# A nanobody against an HPr domain, change by change

The surface that this nanobody covers on the HPr domain-containing protein from Cellvibrionales is largely helical. It presents a cluster of isoleucines, with serine hydroxyls beside them and basic side chains nearby.

Target sequence: MIKREVIIENKLGLHARAATKLARLASRYNSRAQVYKDDKSADVKSIISLLILEARCGTSLTFEFTGNDEEIVAMEVQRLVADKFGEDS

Starting nanobody: QVQLQESGGGLVQPGGSLRLSCAASGFTSNVVTMSWVRQAPGEGREWVSDIPGSDDVTFYADSVKGRFTIARDNVKNTLYLLMDSLKSDDTAVYYCVRVDEDPDDPDVENVHWGQGTQVTVSS

Predicted starting complex, target first:
């Protein structure tokens, strides 16, 4: 099990497009993926689950990955968030 | 314009079954995820199930696995939730939700919610 803390850096936060990219990325891997915002949690592979977090720009999230590819998916998710989900701002 | 209307809620005894329906209109064929979300009184929203637009692959929250089934009829543009073995903890307003999976439009309103239908599980 790997834990990773990230901060949402894109202006629009974890909105529909960003959540879709995140869920699609996580769905390419076997590991179970969970994300936490304070006491709320979401299945990273579910777009709607992610949207319900309402994670805005500046929000701190904790990801947990468990599985045979947990290190790879953790790295890819960190990169996607750091890249602002491919958004210019 | 996307319109989502839920129906099929009601009062049911524990162990009972219900089928929720969500009639969808006002959109063309796109790749979208359809979902069910529920909200119990005084609680936050809880994701229940997803069906992505590309195939029949389905996802469920752990709290409903093995008891609930999500299905989509693309001919009727209708989403279903078959709920079996209902428990008092399933009491909530159930919302149908549509998400565009690849929104190129800068419009942040790519998520559409229905009005909700009440499900009450009580003896």
């Amino acid at each position: 099990m790997i834990k990773r803390e990230v901060i949402i850096e894109n202006k629009l936060g974890l909105h529909a497009r960003a959540a879709t990219k995140l869920a699609r990325l996580a769905s390419r891997y076997n590991s179970r993926a969970q994300v936490y915002k304070d006491d709320k949690s979401a299945d990273v592979k579910s777009i709607i689950s992610l949207l319900i977090l309402e994670a805005r720009c500046g929000t701190s999230l904790t990801f947990e990955f468990t599985g045979n590819d947990e290190e790879i998916v953790a790295m890819e998710v960190q990169r996607l968030v750091a890249d602002k989900f491919g958004e210019d701002s | 314009q996307v319109q989502l209307q839920e129906s099929g809620g009601g009062l049911v005894q524990p162990g009972g079954s219900l089928r929720l329906s969500c009639a969808a209109s006002g959109f063309t064929s796109n790749v979208v995820t359809m979902s069910w979300v529920r909200q119990a009184p005084g609680e936050g929203r809880e994701w229940v199930s997803d069906i992505p637009g590309s195939d029949d692959v389905t996802f469920y929250a752990d709290s409903v696995k093995g008891r609930f089934t999500i299905a989509r009829d693309n001919v009727k543009n209708t989403l279903y939730l078959l709920m079996d073995s209902l428990k008092s903890d399933d009491t909530a307003v159930y919302y149908c939700v549509r998400v565009d999976e690849d929104p190129d439009d800068p419009d942040v309103e790519n998520v559409h919610w229905g009005q909700g239908t009440q499900v009450t599980v009580s003896s």

All structures here are computed, and each outcome comes from assessing a modelled interface, not from measurement. Numbering runs sequentially along each chain and follows no antibody scheme.

At the start, target Ile48 lies against binder Ser35, Trp47, Val97 and Val99. Binder Trp47 and Asp50 form hydrogen bonds to target Ser46, and binder Glu101 makes a salt bridge with target Arg24. Each step alters the reference, meaning the best design so far, and is compared with it.

## Step 1: D50L

If D50L is made, the reference is predicted to remain by far the better binder. Binder Asp50, in CDR2, forms a hydrogen bond to target Ser46. Leucine is similar in size but cannot make that bond, and the variant has no reliable placement on the target. Losing a polar partner for the serine is a plausible cause.

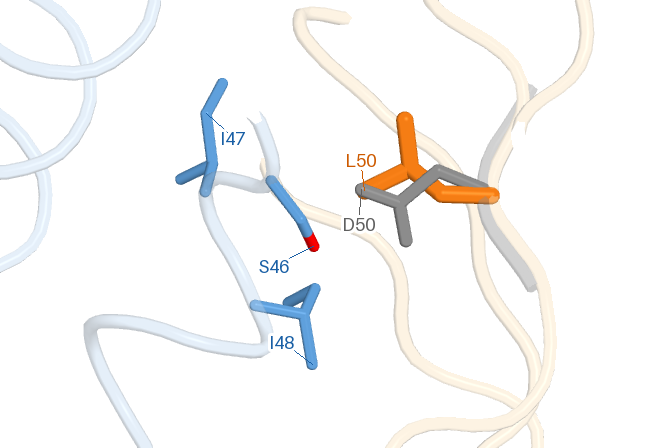
D50L laid onto the earlier pose, with the old side chain gray, the new one orange, and target Ser46, Ile47 and Ile48 blue. Dashes in these pictures mark polar contacts in a single prediction; the description keeps to bonds found in a majority of the models.

## Step 2: D50Y

The prediction for D50Y is strongly unfavorable. Tyrosine could in principle take over the aspartate's hydrogen bond to target Ser46, yet the model settles on no dependable binding mode. A hydroxyl at the end of a bulky ring is probably a poor substitute for a compact carboxylate, and Asp50 stays.

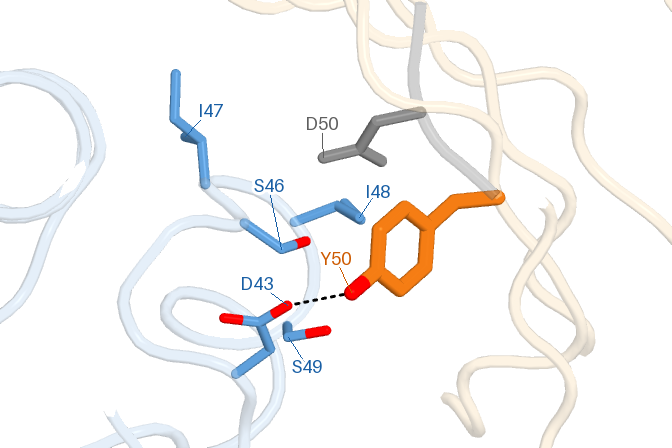
D50Y with target Asp43, Ser46, Ile47, Ile48 and Ser49.

## Step 3: S35F

S35F appears to impair predicted binding severely. Binder Ser35, in CDR1, rests against target Ile48, whereas with phenylalanine the arrangement of the complex is uncertain. An aromatic ring can pair well with isoleucine, but only if there is room, and this position seems to offer little.

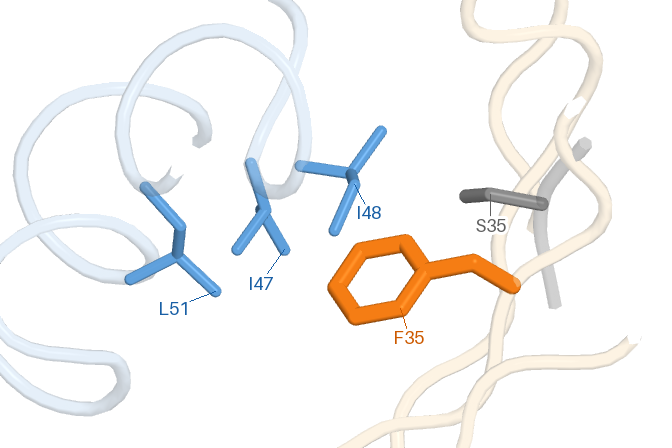
S35F with target Ile47, Ile48 and Leu51.

## Step 4: S35T

S35T is computed to be a strongly affinity-reducing change. Threonine keeps the hydroxyl and adds only a methyl group, yet the serine's contact with target Ile48 gives way to a complex that cannot be placed with confidence. Branching so close to the backbone may be enough to disturb the fit.

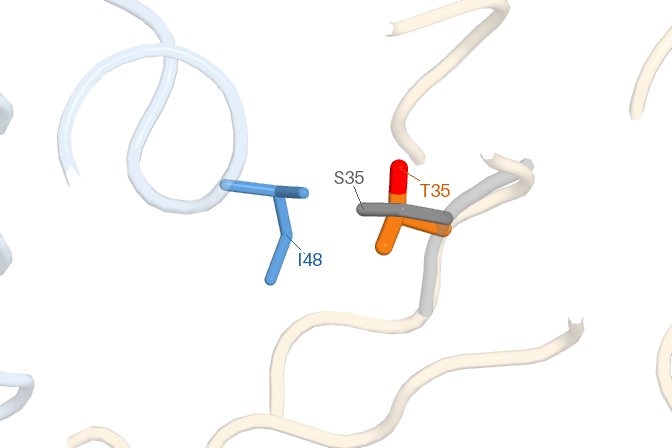
S35T beside target Ile48.

## Step 5: S35Y

Following S35Y, the complex shows much weaker predicted binding. No trustworthy geometry emerges to replace the serine's fit against target Ile48. Tyrosine, like threonine, carries a hydroxyl, so that group alone does not suffice. Serine's small size is the likelier asset.

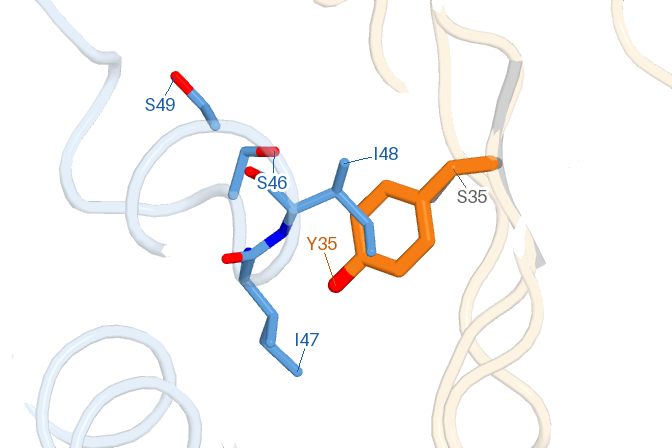
S35Y laid onto the earlier pose, with target Ser46, Ile47, Ile48 and Ser49.

## Step 6: V108I

With V108I, the variant is expected to roughly match the reference as a binder. Neither valine nor isoleucine at this CDR3 position keeps in contact with the target, so the added carbon presumably has nothing to bury. The change is not carried forward.

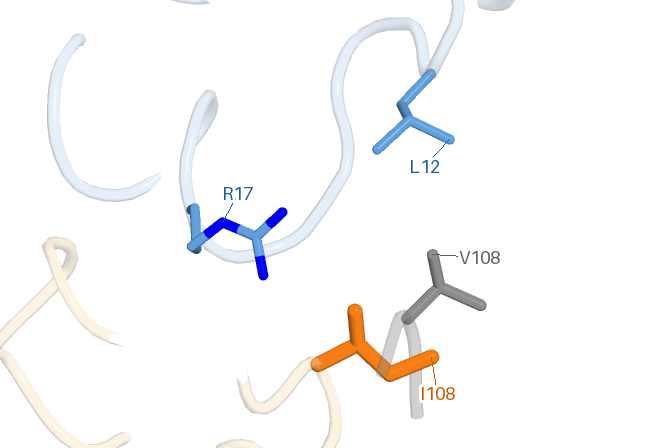
V108I with target Leu12 and Arg17.

## Step 7: V99I

For V99I, the prediction is essentially no effect. Isoleucine at this CDR3 position lies against target Ile47 and Ile48, just as valine does. Elsewhere, binder Lys65 comes near the similarly charged target Arg32. The slightly larger side chain seems tolerated without net benefit, and the reference keeps Val99.

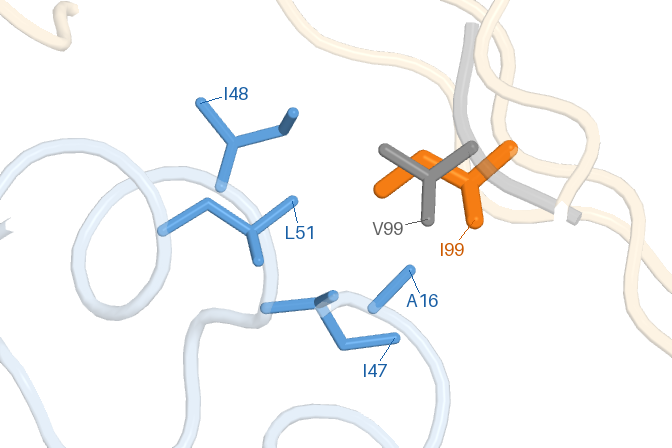
V99I with target Ala16, Ile47, Ile48 and Leu51.

## Step 8: P52G

P52G appears to leave predicted binding about where it is. Neither proline nor glycine at this CDR2 position holds a contact with the target, although binder Val99 loses touch with target Ile47 in the variant. Proline's rigidity therefore seems to matter little here. The starting design remains the reference.

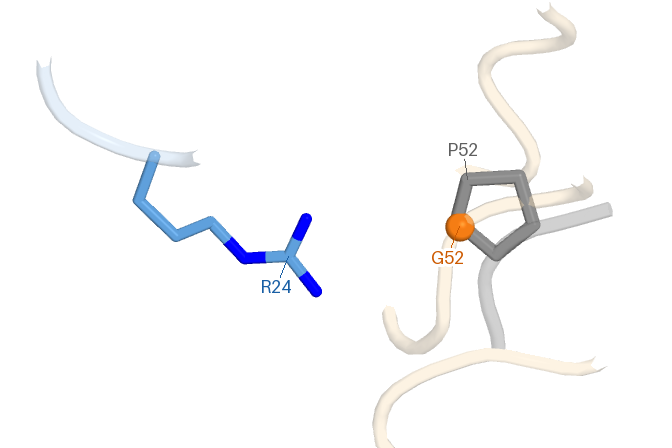
P52G with target Arg24.

## Step 9: S35I

S35I is modelled as an affinity-reducing change. Isoleucine might be a natural partner for target Ile48, which the serine touches, but the variant finds no well-defined position on the target. The penalty is milder than with the smaller threonine, so bulk alone does not set the order, and the contacts do not explain it. Ser35 stays.

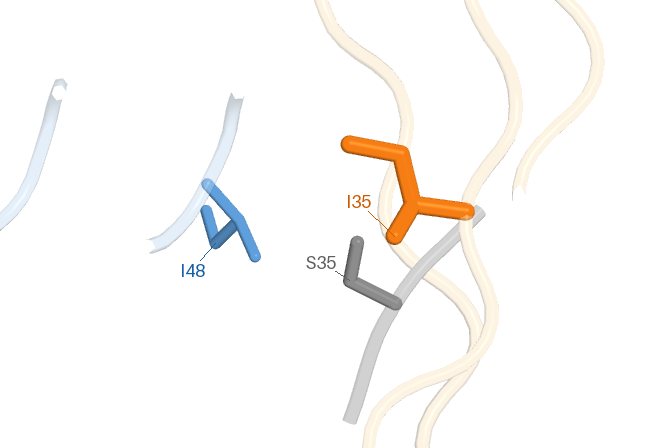
S35I beside target Ile48.

## Step 10: E109Y

Following E109Y, the complex shows greatly improved predicted binding. Binder Glu109, in CDR3, has no lasting contact with the target. Tyrosine lies along a target helix, against Ala16, Arg17 and Thr20, and forms a hydrogen bond to Arg24. Binder Thr33 also meets target Ile47 as binder Val99 leaves it, and binder Asp107 settles against target Arg17.

Tyrosine probably suits this patch because its ring can cover methyl groups and an arginine's carbon chain while its hydroxyl remains available for polar contact. This variant becomes the reference.

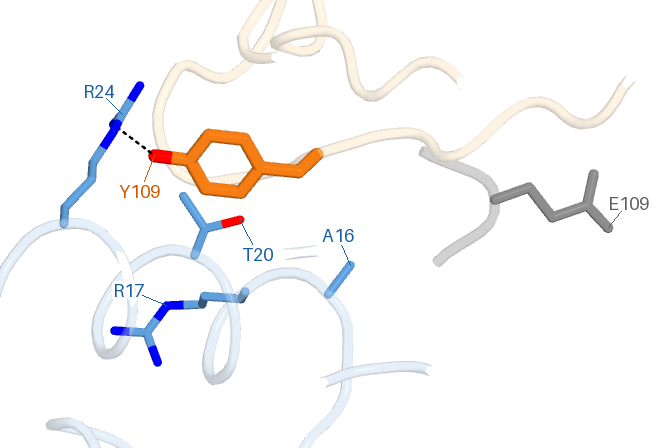
E109Y, with the old binder laid onto the new pose, beside target Ala16, Arg17, Thr20 and Arg24.

## Step 11: Y109V

If Y109V is made, the reference is predicted to be the better binder. Valine still touches target Ala16 and Thr20 but gives up the contact with Arg17 and the hydrogen bond to Arg24. Binder Thr33 also parts from target Ile47. A short nonpolar side chain seems to do only part of tyrosine's work.

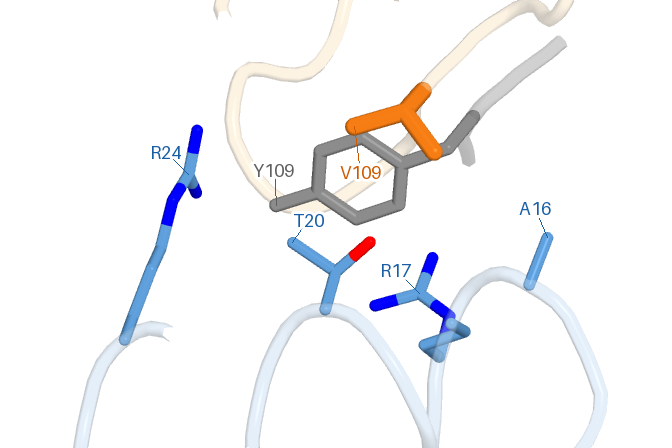
Y109V with target Ala16, Arg17, Thr20 and Arg24.

## Step 12: Y109H

The prediction for Y109H is strongly unfavorable. The binder shifts on the target, and histidine exchanges tyrosine's contacts for packing against target His15 and Leu51 and a hydrogen bond to the backbone of Ala16. Binder Val32 now meets target Ala16, while binder Asp50 and Pro52 engage target Ile47. In return, binder Val37, Trp47 and Phe59 lose target Ile52, Ser49 and Lys45, respectively.

The smaller, more polar ring apparently cannot hold the same arrangement, and the new contacts do not seem to repay the losses. Tyr109 stays.

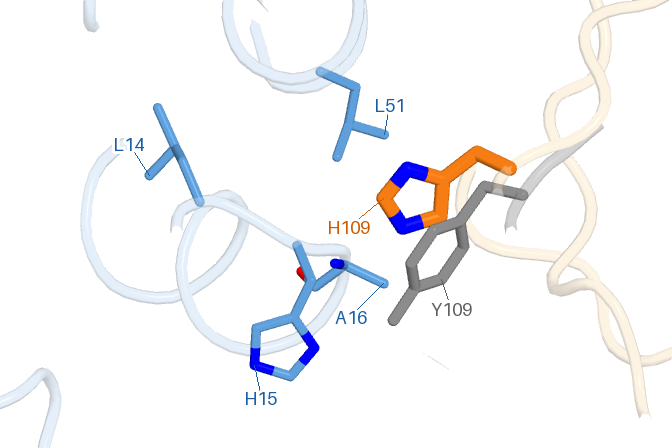
Y109H, with the old binder laid onto the new pose, beside target Leu14, His15, Ala16 and Leu51.

## Step 13: P52K

P52K appears to improve predicted binding. Where proline has no persistent contact, lysine reaches from CDR2 to form a hydrogen bond with target Ser27. Since glycine here is neutral in the starting design, the gain more likely comes from lysine's long, polar side chain than from removing proline. The new reference is P52K+E109Y.

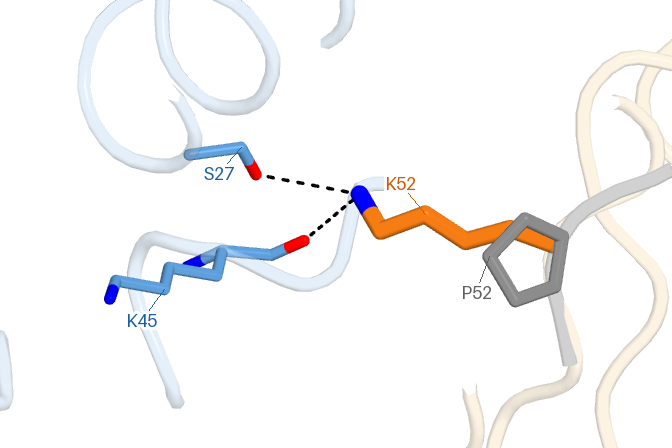
P52K with target Ser27 and Lys45.

## Step 14: S54R

S54R is computed to be roughly affinity-neutral. Binder Ser54, in CDR2, does not engage the target consistently. Arginine brings a positive charge near target Arg24, and binder Lys52 loses its hydrogen bond to target Ser27. Both look like costs, so the contacts leave the result unexplained and caution against crediting that bond too heavily. The change is not kept.

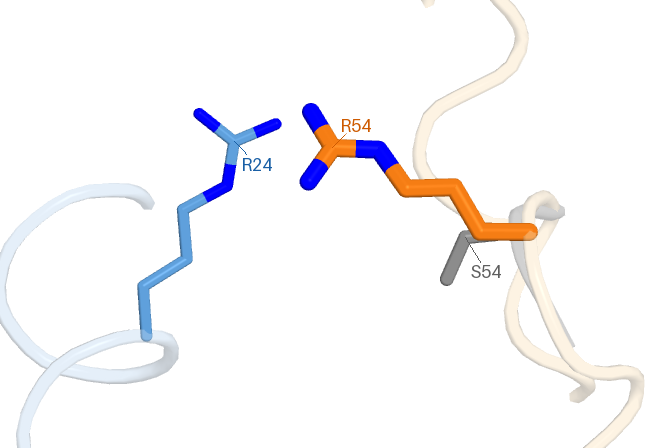
S54R beside target Arg24.

## Step 15: Y109E

Following Y109E, the complex shows sharply impaired predicted binding. Restoring glutamate removes the packing against target Arg17 and Thr20 and the hydrogen bond to Arg24, with nothing stable in their place. Binder Asp107 also loses a salt bridge with target Arg17. Opposite charge alone seems insufficient to engage these arginines, and the reference keeps its tyrosine.

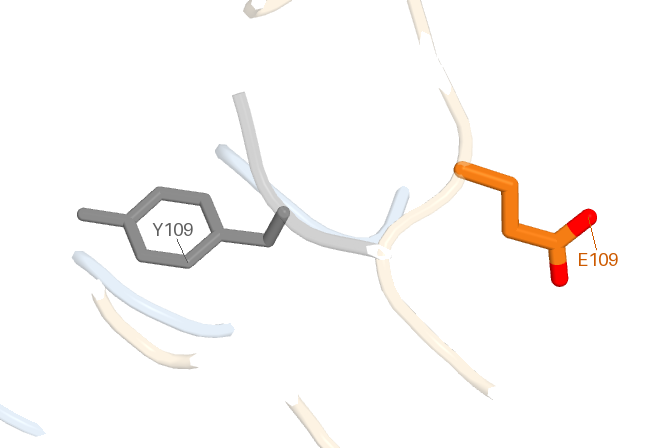
Y109E, with the old binder laid onto the new pose and no target residue close enough to be drawn.

## Step 16: F59L

With F59L, the variant is expected to outperform the reference as a binder. Binder Phe59, in CDR2, rests on target Lys45, while leucine touches both Lys45 and its loop neighbor Ser46. Binder Val99 regains target Ile47, and binder Val111 eases away from target Leu51. The smaller, nonplanar side chain may follow the loop's contour better than a flat ring. The change is carried forward.

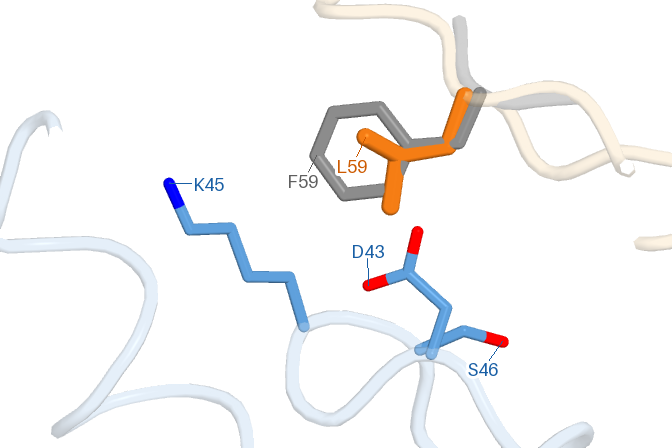
F59L with target Asp43, Lys45 and Ser46.

## Step 17: V111S

The prediction for V111S is strongly unfavorable. Binder Val111, in CDR3, only grazes target Ala16, Ile48 and Leu51, and serine maintains none of these contacts. Binder Tyr109 gains target Ala16, while binder Val99 loses target Ile47. Such light contacts hardly account for so large a penalty. Valine may shield the edge of the hydrophobic patch or support the shape of CDR3, and it is retained.

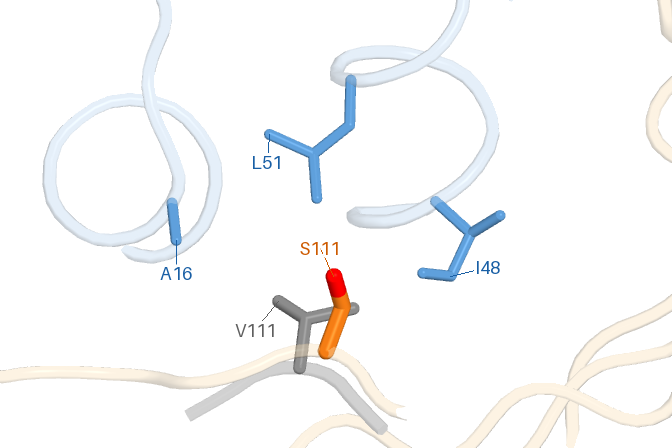
V111S with target Ala16, Ile48 and Leu51.

## The resulting design

The best design in the series is P52K+F59L+E109Y. It is predicted to bind far better than the start, and its interface is modelled with confidence.

Final nanobody: QVQLQESGGGLVQPGGSLRLSCAASGFTSNVVTMSWVRQAPGEGREWVSDIKGSDDVTLYADSVKGRFTIARDNVKNTLYLLMDSLKSDDTAVYYCVRVDEDPDDPDVYNVHWGQGTQVTVSS

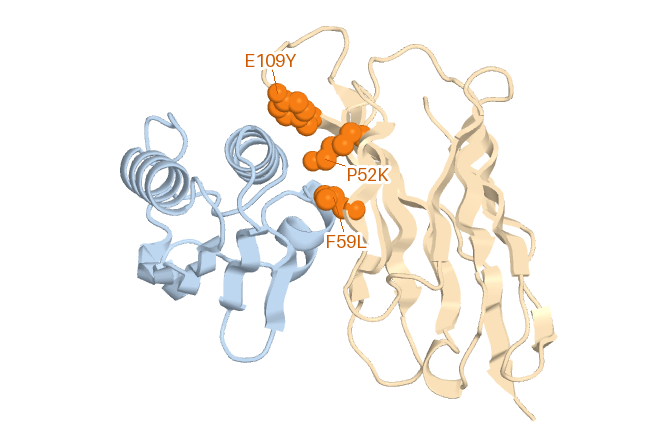
The whole final complex, with the target pale blue, the binder pale orange, and the side chains that differ from the start as orange spheres.

## What this target wants from a binder

The predictions favor a close, largely nonpolar fit around the target's isoleucines. Binder Ser35, Trp47, Val97 and Val99 surround target Ile48, binder Thr33 and Val99 meet target Ile47, and binder Val37 and Arg45 cover target Ile52. Binder position 35 does best with serine, since every larger residue tried, even threonine, fares worse. At binder position 111, nonpolar valine is much preferred to serine despite its light contacts.

Along the adjoining target loop, the predictions favor aspartate at binder position 50, which joins Trp47 in hydrogen bonding to target Ser46. They also favor leucine over phenylalanine at binder position 59.

On the helix bearing target Arg17 and Arg24, the largest predicted gain comes from tyrosine at binder position 109, which combines packing with a hydrogen bond. Lysine at binder position 52 adds a smaller gain and reaches target Ser27. Binder Asp62, Glu101 and Asp107 form salt bridges with target Arg32, Arg24 and Arg17, respectively, although no step tests them directly.

The changes to avoid, by these predictions, are added bulk at binder position 35, leucine or tyrosine at 50, serine at 111, and glutamate, histidine or valine at 109. Slightly larger side chains at 99 and 108, glycine at 52 and arginine at 54 are tolerated but bring no computed benefit.